Engineer: The target is a phage tail protein.

Target sequence: MAVRSRTVVADYLKVGEAFKLMGAGFTDINESPNAKTSTKQYVNDKSPTSSITSYEPEFEFETDQMREQEAIDFICEIGEMHKIGADAETEYIRVDLDKPAQEENSFRARKFNVAIQVDEFGAKDGEMSAKGKLLCKGDLVVGTFNTSTREFTEGFKAKAK

Starting minibinder sequence: SNYRVLRLSLRMLRLEEEPDKYAVMYSLLVRDKNGKRFVIEDPIVAPKAKAEEIVREIRRLAQ

Backbone model:
Amino acid sequence: MAVRSRTVVADYLKVGEAFKLMGAGFTDINESPNAKTSTKQYVNDKSPTSSITSYEPEFEFETDQMREQEAIDFICEIGEMHKIGADAETEYIRVDLDKPAQEENSFRARKFNVAIQVDEFGAKDGEMSAKGKLLCKGDLVVGTFNTSTREFTEGFKAKAK
Amino acid sequence: SNYRVLRLSLRMLRLEEEPDKYAVMYSLLVRDKNGKRFVIEDPIVAPKAKAEEIVREIRRLAQ
């Protein structure tokens, strides 16, 4: 039984009107679903009951400041220029390349509205880096992403085996 | 042509959950005729024979 490879997950950030692959220059993009729970114990029970009540998802990123990479340049400009509100917000898509849809070049994807929190501009061995988080806003949308056209469509139907 | 390729990073990986599916991961650092530098990249998922063909074409384009 093989462990799922990170290479089957592709990340896209909307820069202007287009989704750009968060590829070269990104050293980490880590998902935290951040499930929230509620724990209750009813008077006739000896043990408490817990349930999942909500999620507060975020994605932690780390980059080398490869400014030719449009997604990195966009992120770094937000931090450098102290952009706020809508100027620090965009769409983010996480694509599962191991979950093909019925359409060609298309895969299961989750789309998030995100605020980009740039936490740190650092340096290692004379090379600049950036760290931060994509803070998810509202509900995710499950859909289909075409990696050739870079278009997202709500709804997903798995490719028949 | 309109672009000059300055650097190629190229890797072909078997997708562990699919017996005949490969990911071609590539990044091209290019310079346009105006001197602007940018990156062209996307994952491509294909059967082995097609993935190998894609790898050959990408290498040819970067020459």
């Amino acid at each position: 039984m093989a462990v799922r490879s990170r290479t089957v997950v592709a990340d896209y950030l909307k820069v202007g009107e287009a989704f750009k692959l968060m590829g070269a220059g990104f050293t980490d993009i880590n998902e935290s679903p951040n499930a929230k729970t509620s724990t209750k114990q009813y008077v006739n029970d000896k043990s408490p009951t817990s349930s999942i009540t909500s999620y507060e998802p975020e994605f932690e990123f780390e980059t080398d400041q490869m400014r030719e990479q449009e997604a990195i340049d966009f992120i770094c400009e937000i931090g450098e220029m102290h952009k706020i509100g809508a100027d620090a917000e965009t769409e983010y898509i996480r694509v599962d390349l191991d979950k093909p849809a019925q359409e060609e070049n298309s895969f299961r994807a989750r789309k998030f509205n995100v605020a980009i929190q740039v936490d740190e501009f650092g340096a290692k061995d004379g090379e600049m880096s950036a760290k931060g988080k994509l803070l998810c806003k509202g509900d995710l949308v499950v859909g289909t992403f075409n990696t050739s056209t870079r278009e997202f469509t709500e709804g997903f139907k798995a490719k028949a085996k | 042509s309109n672009y000059r390729v300055l650097r190629l990073s190229l890797r072909m990986l078997r997708l562990e959950e699919e017996p005949d599916k490969y990911a071609v991961m590539y990044s091209l650092l290019v310079r346009d005729k105006n001197g602007k530098r940018f990156v062209i990249e996307d994952p491509i998922v294909a059967p082995k024979a097609k993935a190998e063909e894609i790898v050959r074409e990408i290498r040819r384009l970067a020459q």

Analyst: All structures and binding effects discussed here are computed predictions, with no measurements behind them.

Engineer: What happens with serine in place of the binder's Pro43?

Analyst: Predicted affinity is lower. The proline, on the third strand, rests against the target's Leu21 and Leu97, while the mutant has no reliably modelled binding position. A small polar side chain is probably a poor partner for those leucines.

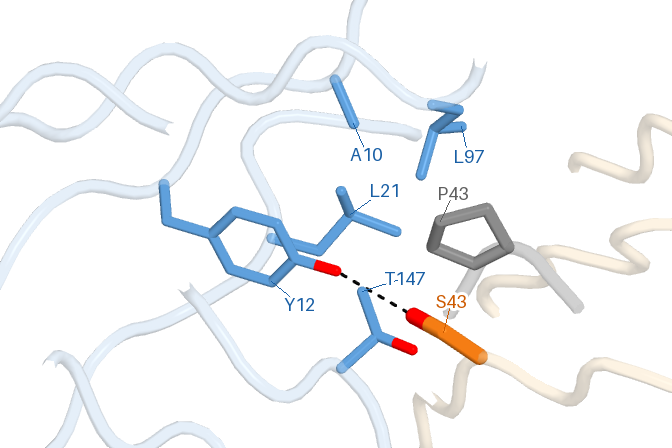
Serine in place of Pro43, with the old side chain gray, the new one orange, and target residues including Leu21 and Leu97 blue. Dashes in these pictures mark polar contacts in a single prediction; the text counts only contacts that most of the models share.

Engineer: And methionine in place of Leu29, on the binder's second strand?

Analyst: That mutant comes out behind the starting design in the prediction. Leucine lies against the target's Glu68, and with methionine the complex becomes uncertain. A compact, branched side chain may fit there better than a flexible one.

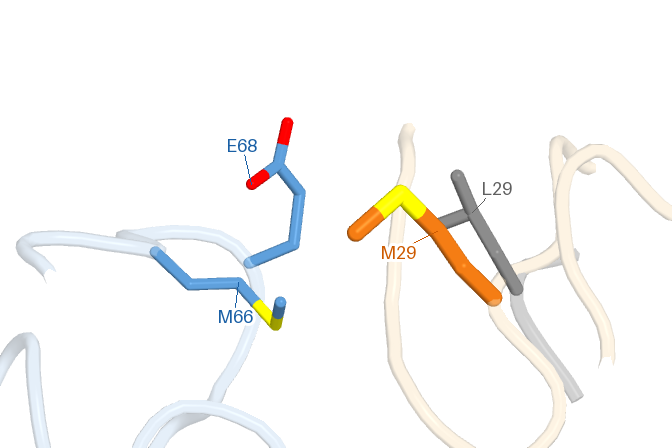
Methionine in place of Leu29, with the target's Met66 and Glu68.

Engineer: What about phenylalanine in place of Ser27, on the same strand?

Analyst: The swap is predicted to be deleterious. Serine only grazes the target's Ala24, and the mutant cannot be placed with confidence. There may be too little room for a ring.

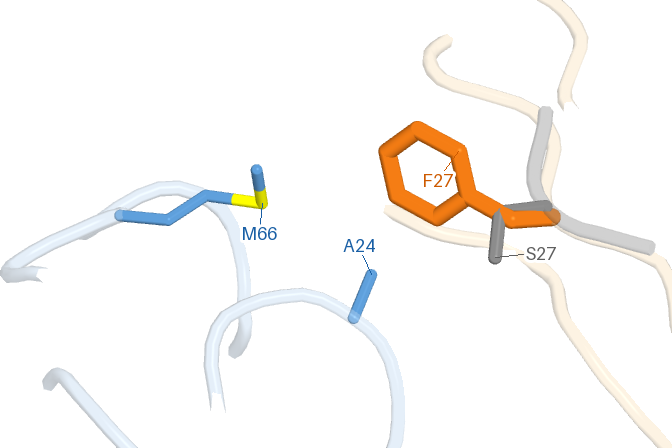
Phenylalanine in place of Ser27, with the target's Ala24 and Met66.

Engineer: How does serine in place of the binder's Val39 fare?

Analyst: Predicted affinity is far lower. This third-strand valine sits against the target's Glu68, and no convincing complex emerges with serine. Glutamate has a hydrocarbon stretch beneath its charged tip, which valine plausibly covers better.

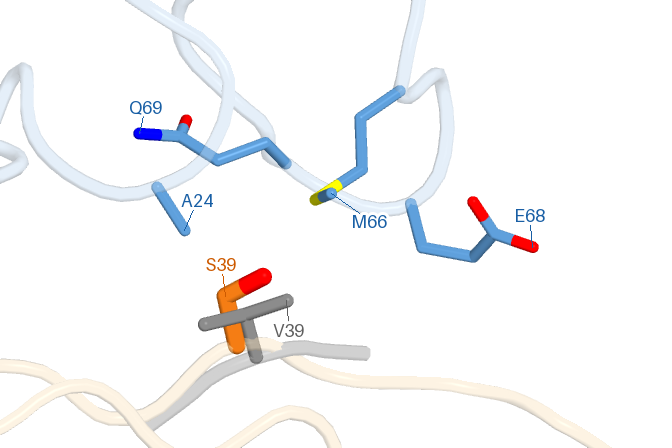
Serine in place of Val39, with the target's Met66, Glu68 and Gln69.

Engineer: And arginine in place of the binder's neighboring Phe38?

Analyst: The predicted effect is negative. Phenylalanine makes only glancing contact with the target's Glu68. Arginine could in principle pair with that acid, but the mutant's placement is unresolved, so the contacts leave the loss unexplained.

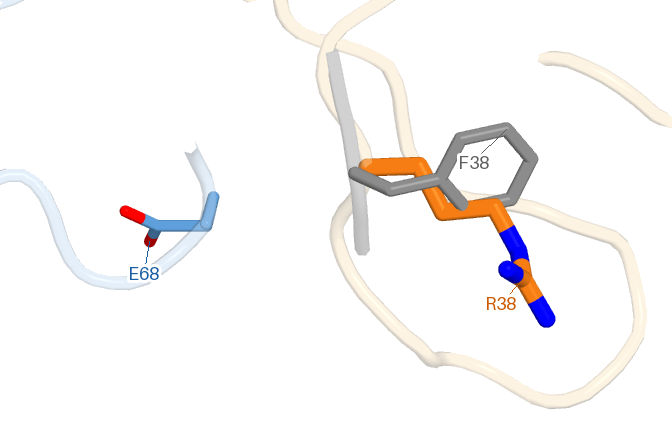
Arginine in place of Phe38, with the target's Glu68.

Engineer: What does tyrosine in place of Glu17, in a binder loop, do?

Analyst: It is predicted to be damaging, so the starting design remains the best design so far. Glu17 touches the target's Asp98, putting two negative charges close together. Removing one might seem helpful, yet tyrosine yields no dependable arrangement, and the contacts do not show why.

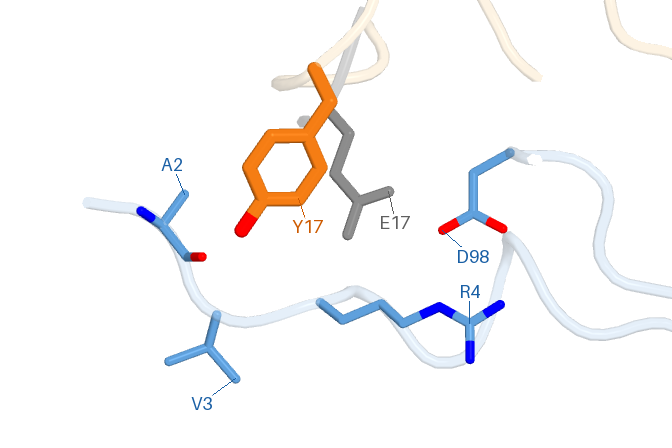
Tyrosine in place of Glu17, overlaid on the earlier design's pose, with the target's Arg4 and Asp98.

Engineer: What about tyrosine in place of Glu18, in the same loop?

Analyst: Predicted affinity is far higher, and this mutant becomes the best design so far. Glutamate hardly reaches the target's Asp98, whereas tyrosine lies against the target's Pro100 and Lys161. A proline ring and a lysine's carbon chain probably suit a broad aromatic face. Elsewhere, the binder's Leu13, Leu15 and Glu17 gain contacts with the target's Val8, Asp98 and Lys161, respectively, although the binder's Asp42 loses its hydrogen bond to the target's Tyr12.

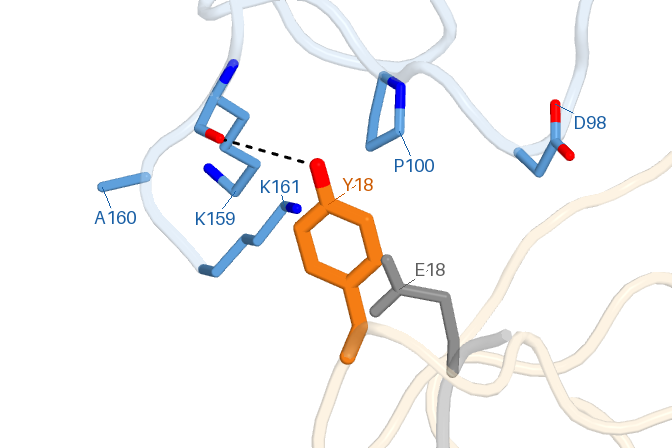
Tyrosine in place of Glu18, with the target's Asp98, Pro100 and Lys161.

Engineer: Starting from that design, what happens with arginine in place of Tyr18?

Analyst: It comes out far behind in the prediction. Where tyrosine meets the target's Pro100 and Lys161, arginine leaves no trustworthy model of the complex. Losing the ring while bringing positive charge toward a lysine could account for that.

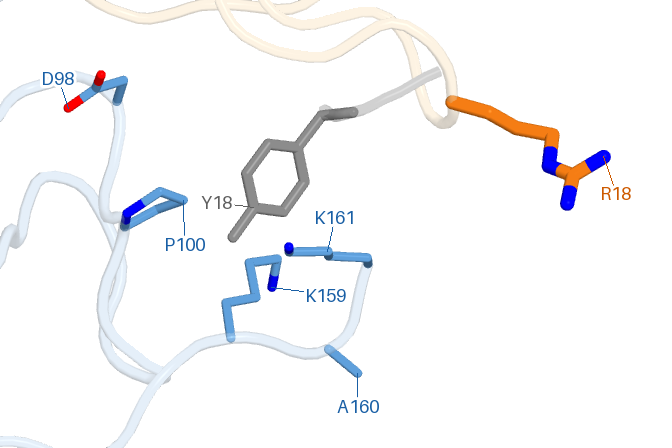
Arginine in place of Tyr18, overlaid on the earlier design's pose, with the target's Pro100, Lys159 and Lys161.

Engineer: And threonine in place of Glu41, on the binder's third strand?

Analyst: The predicted effect is strongly negative. Glu41 fits against the target's Leu21 and Gly23 and hydrogen-bonds to its Gln69 and the backbone of its Ala24. The glutamate's own backbone also bonds to the target's Arg150. Threonine is probably too short to sustain this network, though the mutant's binding position is unclear.

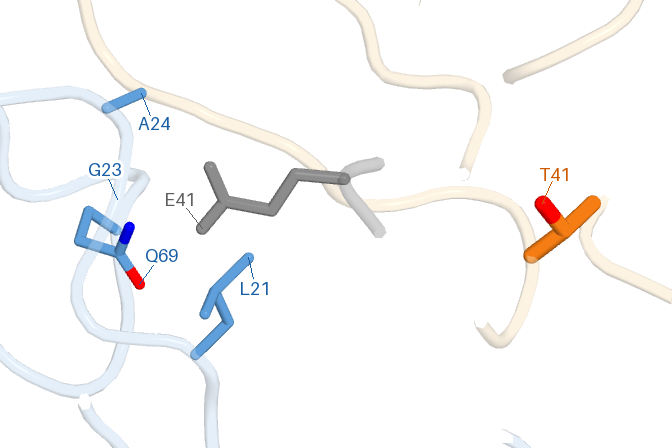
Threonine in place of Glu41, overlaid on the earlier design's pose, with the target's Ala24 and Gln69.

Engineer: How about tyrosine in place of Leu13, on the binder's first strand?

Analyst: Predicted affinity is much lower. Leucine touches both Thr7 and Val8 in a target helix, while tyrosine keeps only Thr7. The ring seems a poorer fit, and a new salt bridge from the binder's Glu17 to the target's Lys99 does not compensate.

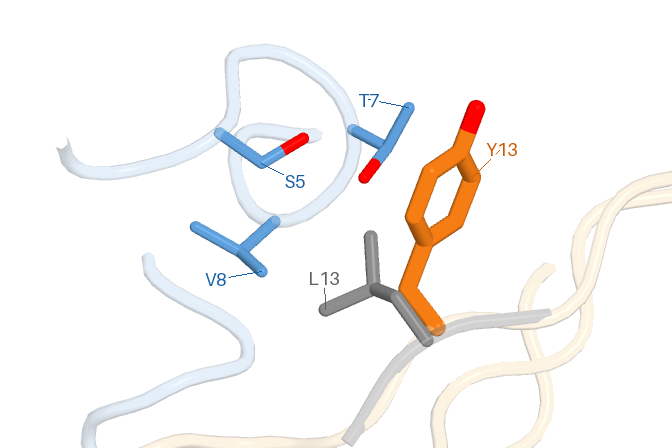
Tyrosine in place of Leu13, with the target's Thr7 and Val8.

Engineer: And serine in place of Arg11, on that strand?

Analyst: The swap is predicted to be deleterious. Both side chains merely brush the target's Thr7, so the cost may be indirect. Despite some gains elsewhere, the binder's Leu13, Val39 and Pro43 lose their respective contacts with the target's Thr7, Glu68 and Thr147.

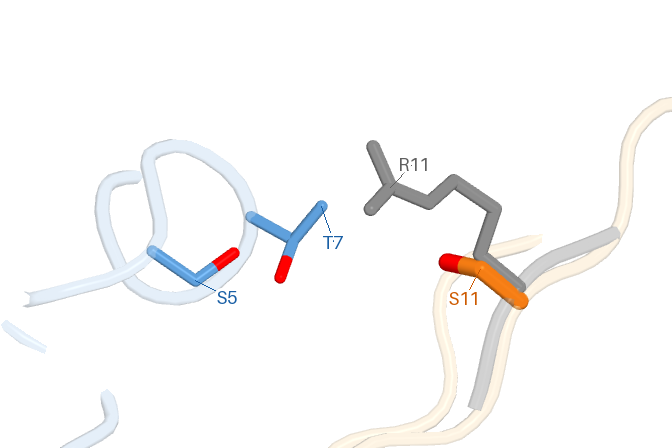
Serine in place of Arg11, with the target's Ser5 and Thr7.

Engineer: What does methionine in place of the binder's Tyr18 do?

Analyst: This mutant falls far behind in the prediction. Methionine still reaches the target's Pro100 but misses its Lys161. The binder's Leu13 also loses the target's Val8, and the binder's Lys21 loses its packing with the target's Pro100 and Lys159. Hydrophobic character alone appears insufficient here.

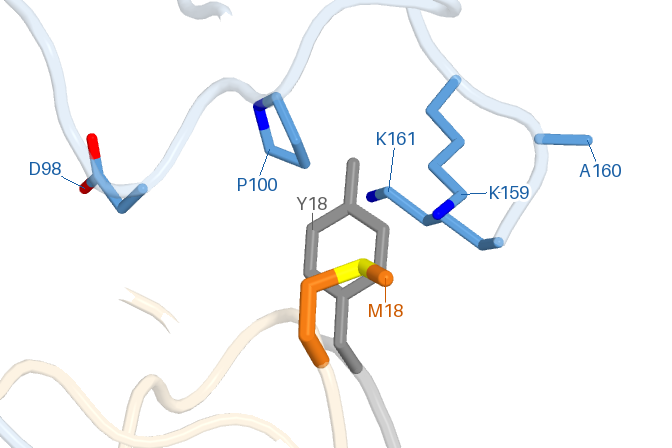
Methionine in place of Tyr18, with the target's Pro100 and Lys161.

Engineer: What about isoleucine in place of Val45, on the binder's third strand?

Analyst: It is predicted to be severely damaging. Valine contacts the target's Phe107, while isoleucine meets its Leu97 instead. The binder's Leu15 gains the target's Val8, but the binder's Leu13, Glu17 and Lys21 each lose packing. One extra carbon may be enough to shift how the binder sits.

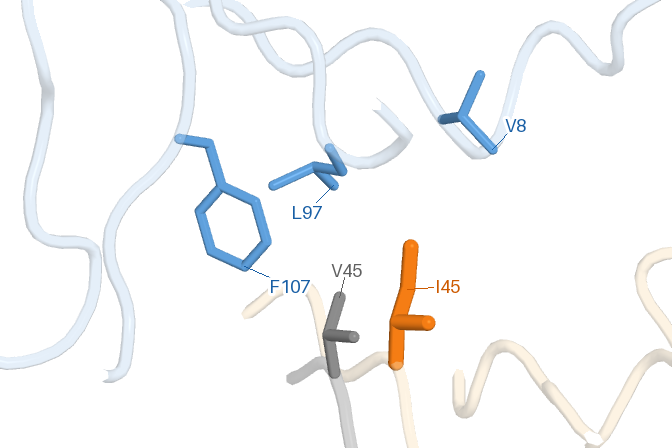
Isoleucine in place of Val45, with the target's Val8, Leu97 and Phe107.

Engineer: And threonine in place of the binder's Tyr18?

Analyst: Predicted affinity is far lower, so tyrosine stays. Threonine gives up the target's Pro100 and Lys161 and only skims its Asp98, much as the original glutamate does. The contacts that the binder's Leu13, Leu15 and Glu17 gain alongside tyrosine disappear too, suggesting that the ring helps seat this whole stretch.

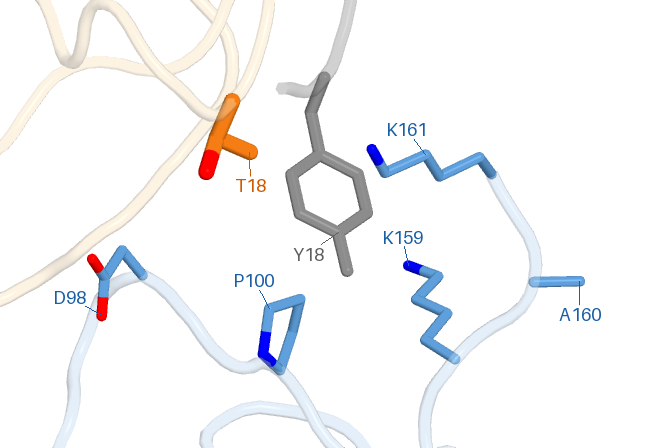
Threonine in place of Tyr18, with the target's Asp98, Pro100 and Lys161.

Engineer: How does arginine in place of the binder's Glu41 fare?

Analyst: The swap is predicted to be highly deleterious. Glutamate hydrogen-bonds to the target's Ala24 backbone and Gln69, while the mutant has no well-defined placement. Arginine is longer, and its side chain donates hydrogen bonds where glutamate accepts them, so it probably cannot fill the same role.

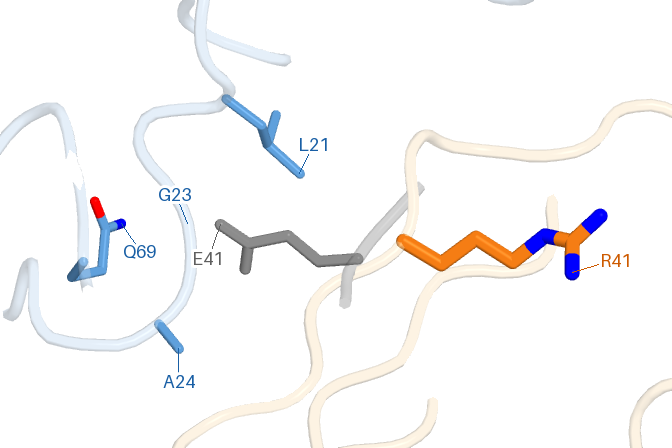
Arginine in place of Glu41, with the target's Leu21, Ala24 and Gln69.

Engineer: What about arginine in place of Met25, on the binder's second strand?

Analyst: It comes out ahead in the prediction and is kept alongside Tyr18. Methionine scarcely meets the target's Thr7 and Leu97. Arginine hydrogen-bonds to the backbone of the target's Thr7 and Val9 and rests against its Thr7 and Ala10. Its reach and hydrogen-bond donors likely suit the backbone carbonyls there. The binder's Tyr18 gains contact with the target's Lys159, though the binder's Lys21 brings a like charge near that lysine. The binder's Glu17 also forms a salt bridge with the target's Lys99, but that pairing appears in losing mutants too.

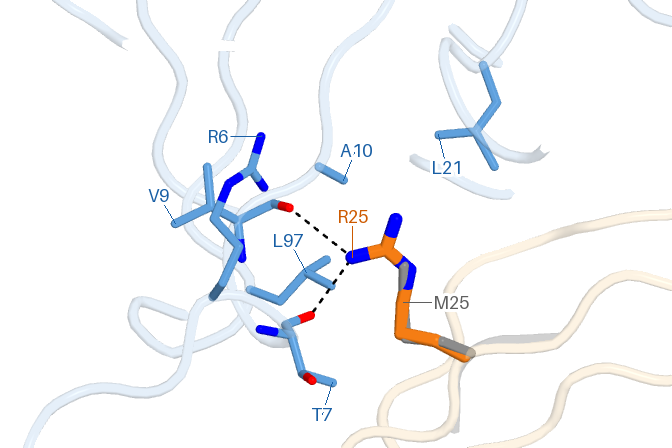
Arginine in place of Met25, with the target's Thr7, Val9 and Ala10.

Engineer: Which design is best overall?

Analyst: The one with tyrosine in place of Glu18 and arginine in place of Met25. Its predicted affinity is far higher than the starting design's, and its interface is modelled with confidence.

Final sequence: SNYRVLRLSLRMLRLEEYPDKYAVRYSLLVRDKNGKRFVIEDPIVAPKAKAEEIVREIRRLAQ

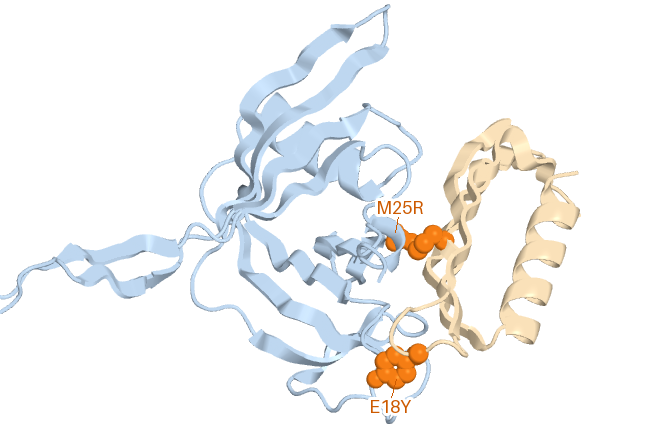
The final complex, with the target pale blue, the binder pale orange, and the changed side chains, Tyr18 and Arg25, as orange spheres.

Engineer: So what does this target want from a binder?

Analyst: The predictions favor tyrosine at binder position 18, against the target's Pro100, Lys159 and Lys161, and arginine at 25, donating hydrogen bonds to the target's backbone. They favor glutamate at 41 as a hydrogen-bond partner for the target's Ala24 and Gln69. Compact nonpolar side chains supply the surrounding fit: leucine at 13 for the target's Thr7 and Val8, leucine at 29 and valine at 39 for its Glu68, proline at 43 for its Leu21 and Leu97, and valine at 45 for its Phe107.

They disfavor arginine, methionine or threonine at binder position 18, threonine or arginine at 41, serine at 39 or 43, methionine at 29, and the bulkier replacements tried at 13, 27 and 45. They also favor keeping the binder's Arg11, Glu17 and Phe38 over the alternatives tried, even though their starting contacts look marginal or unfavorable.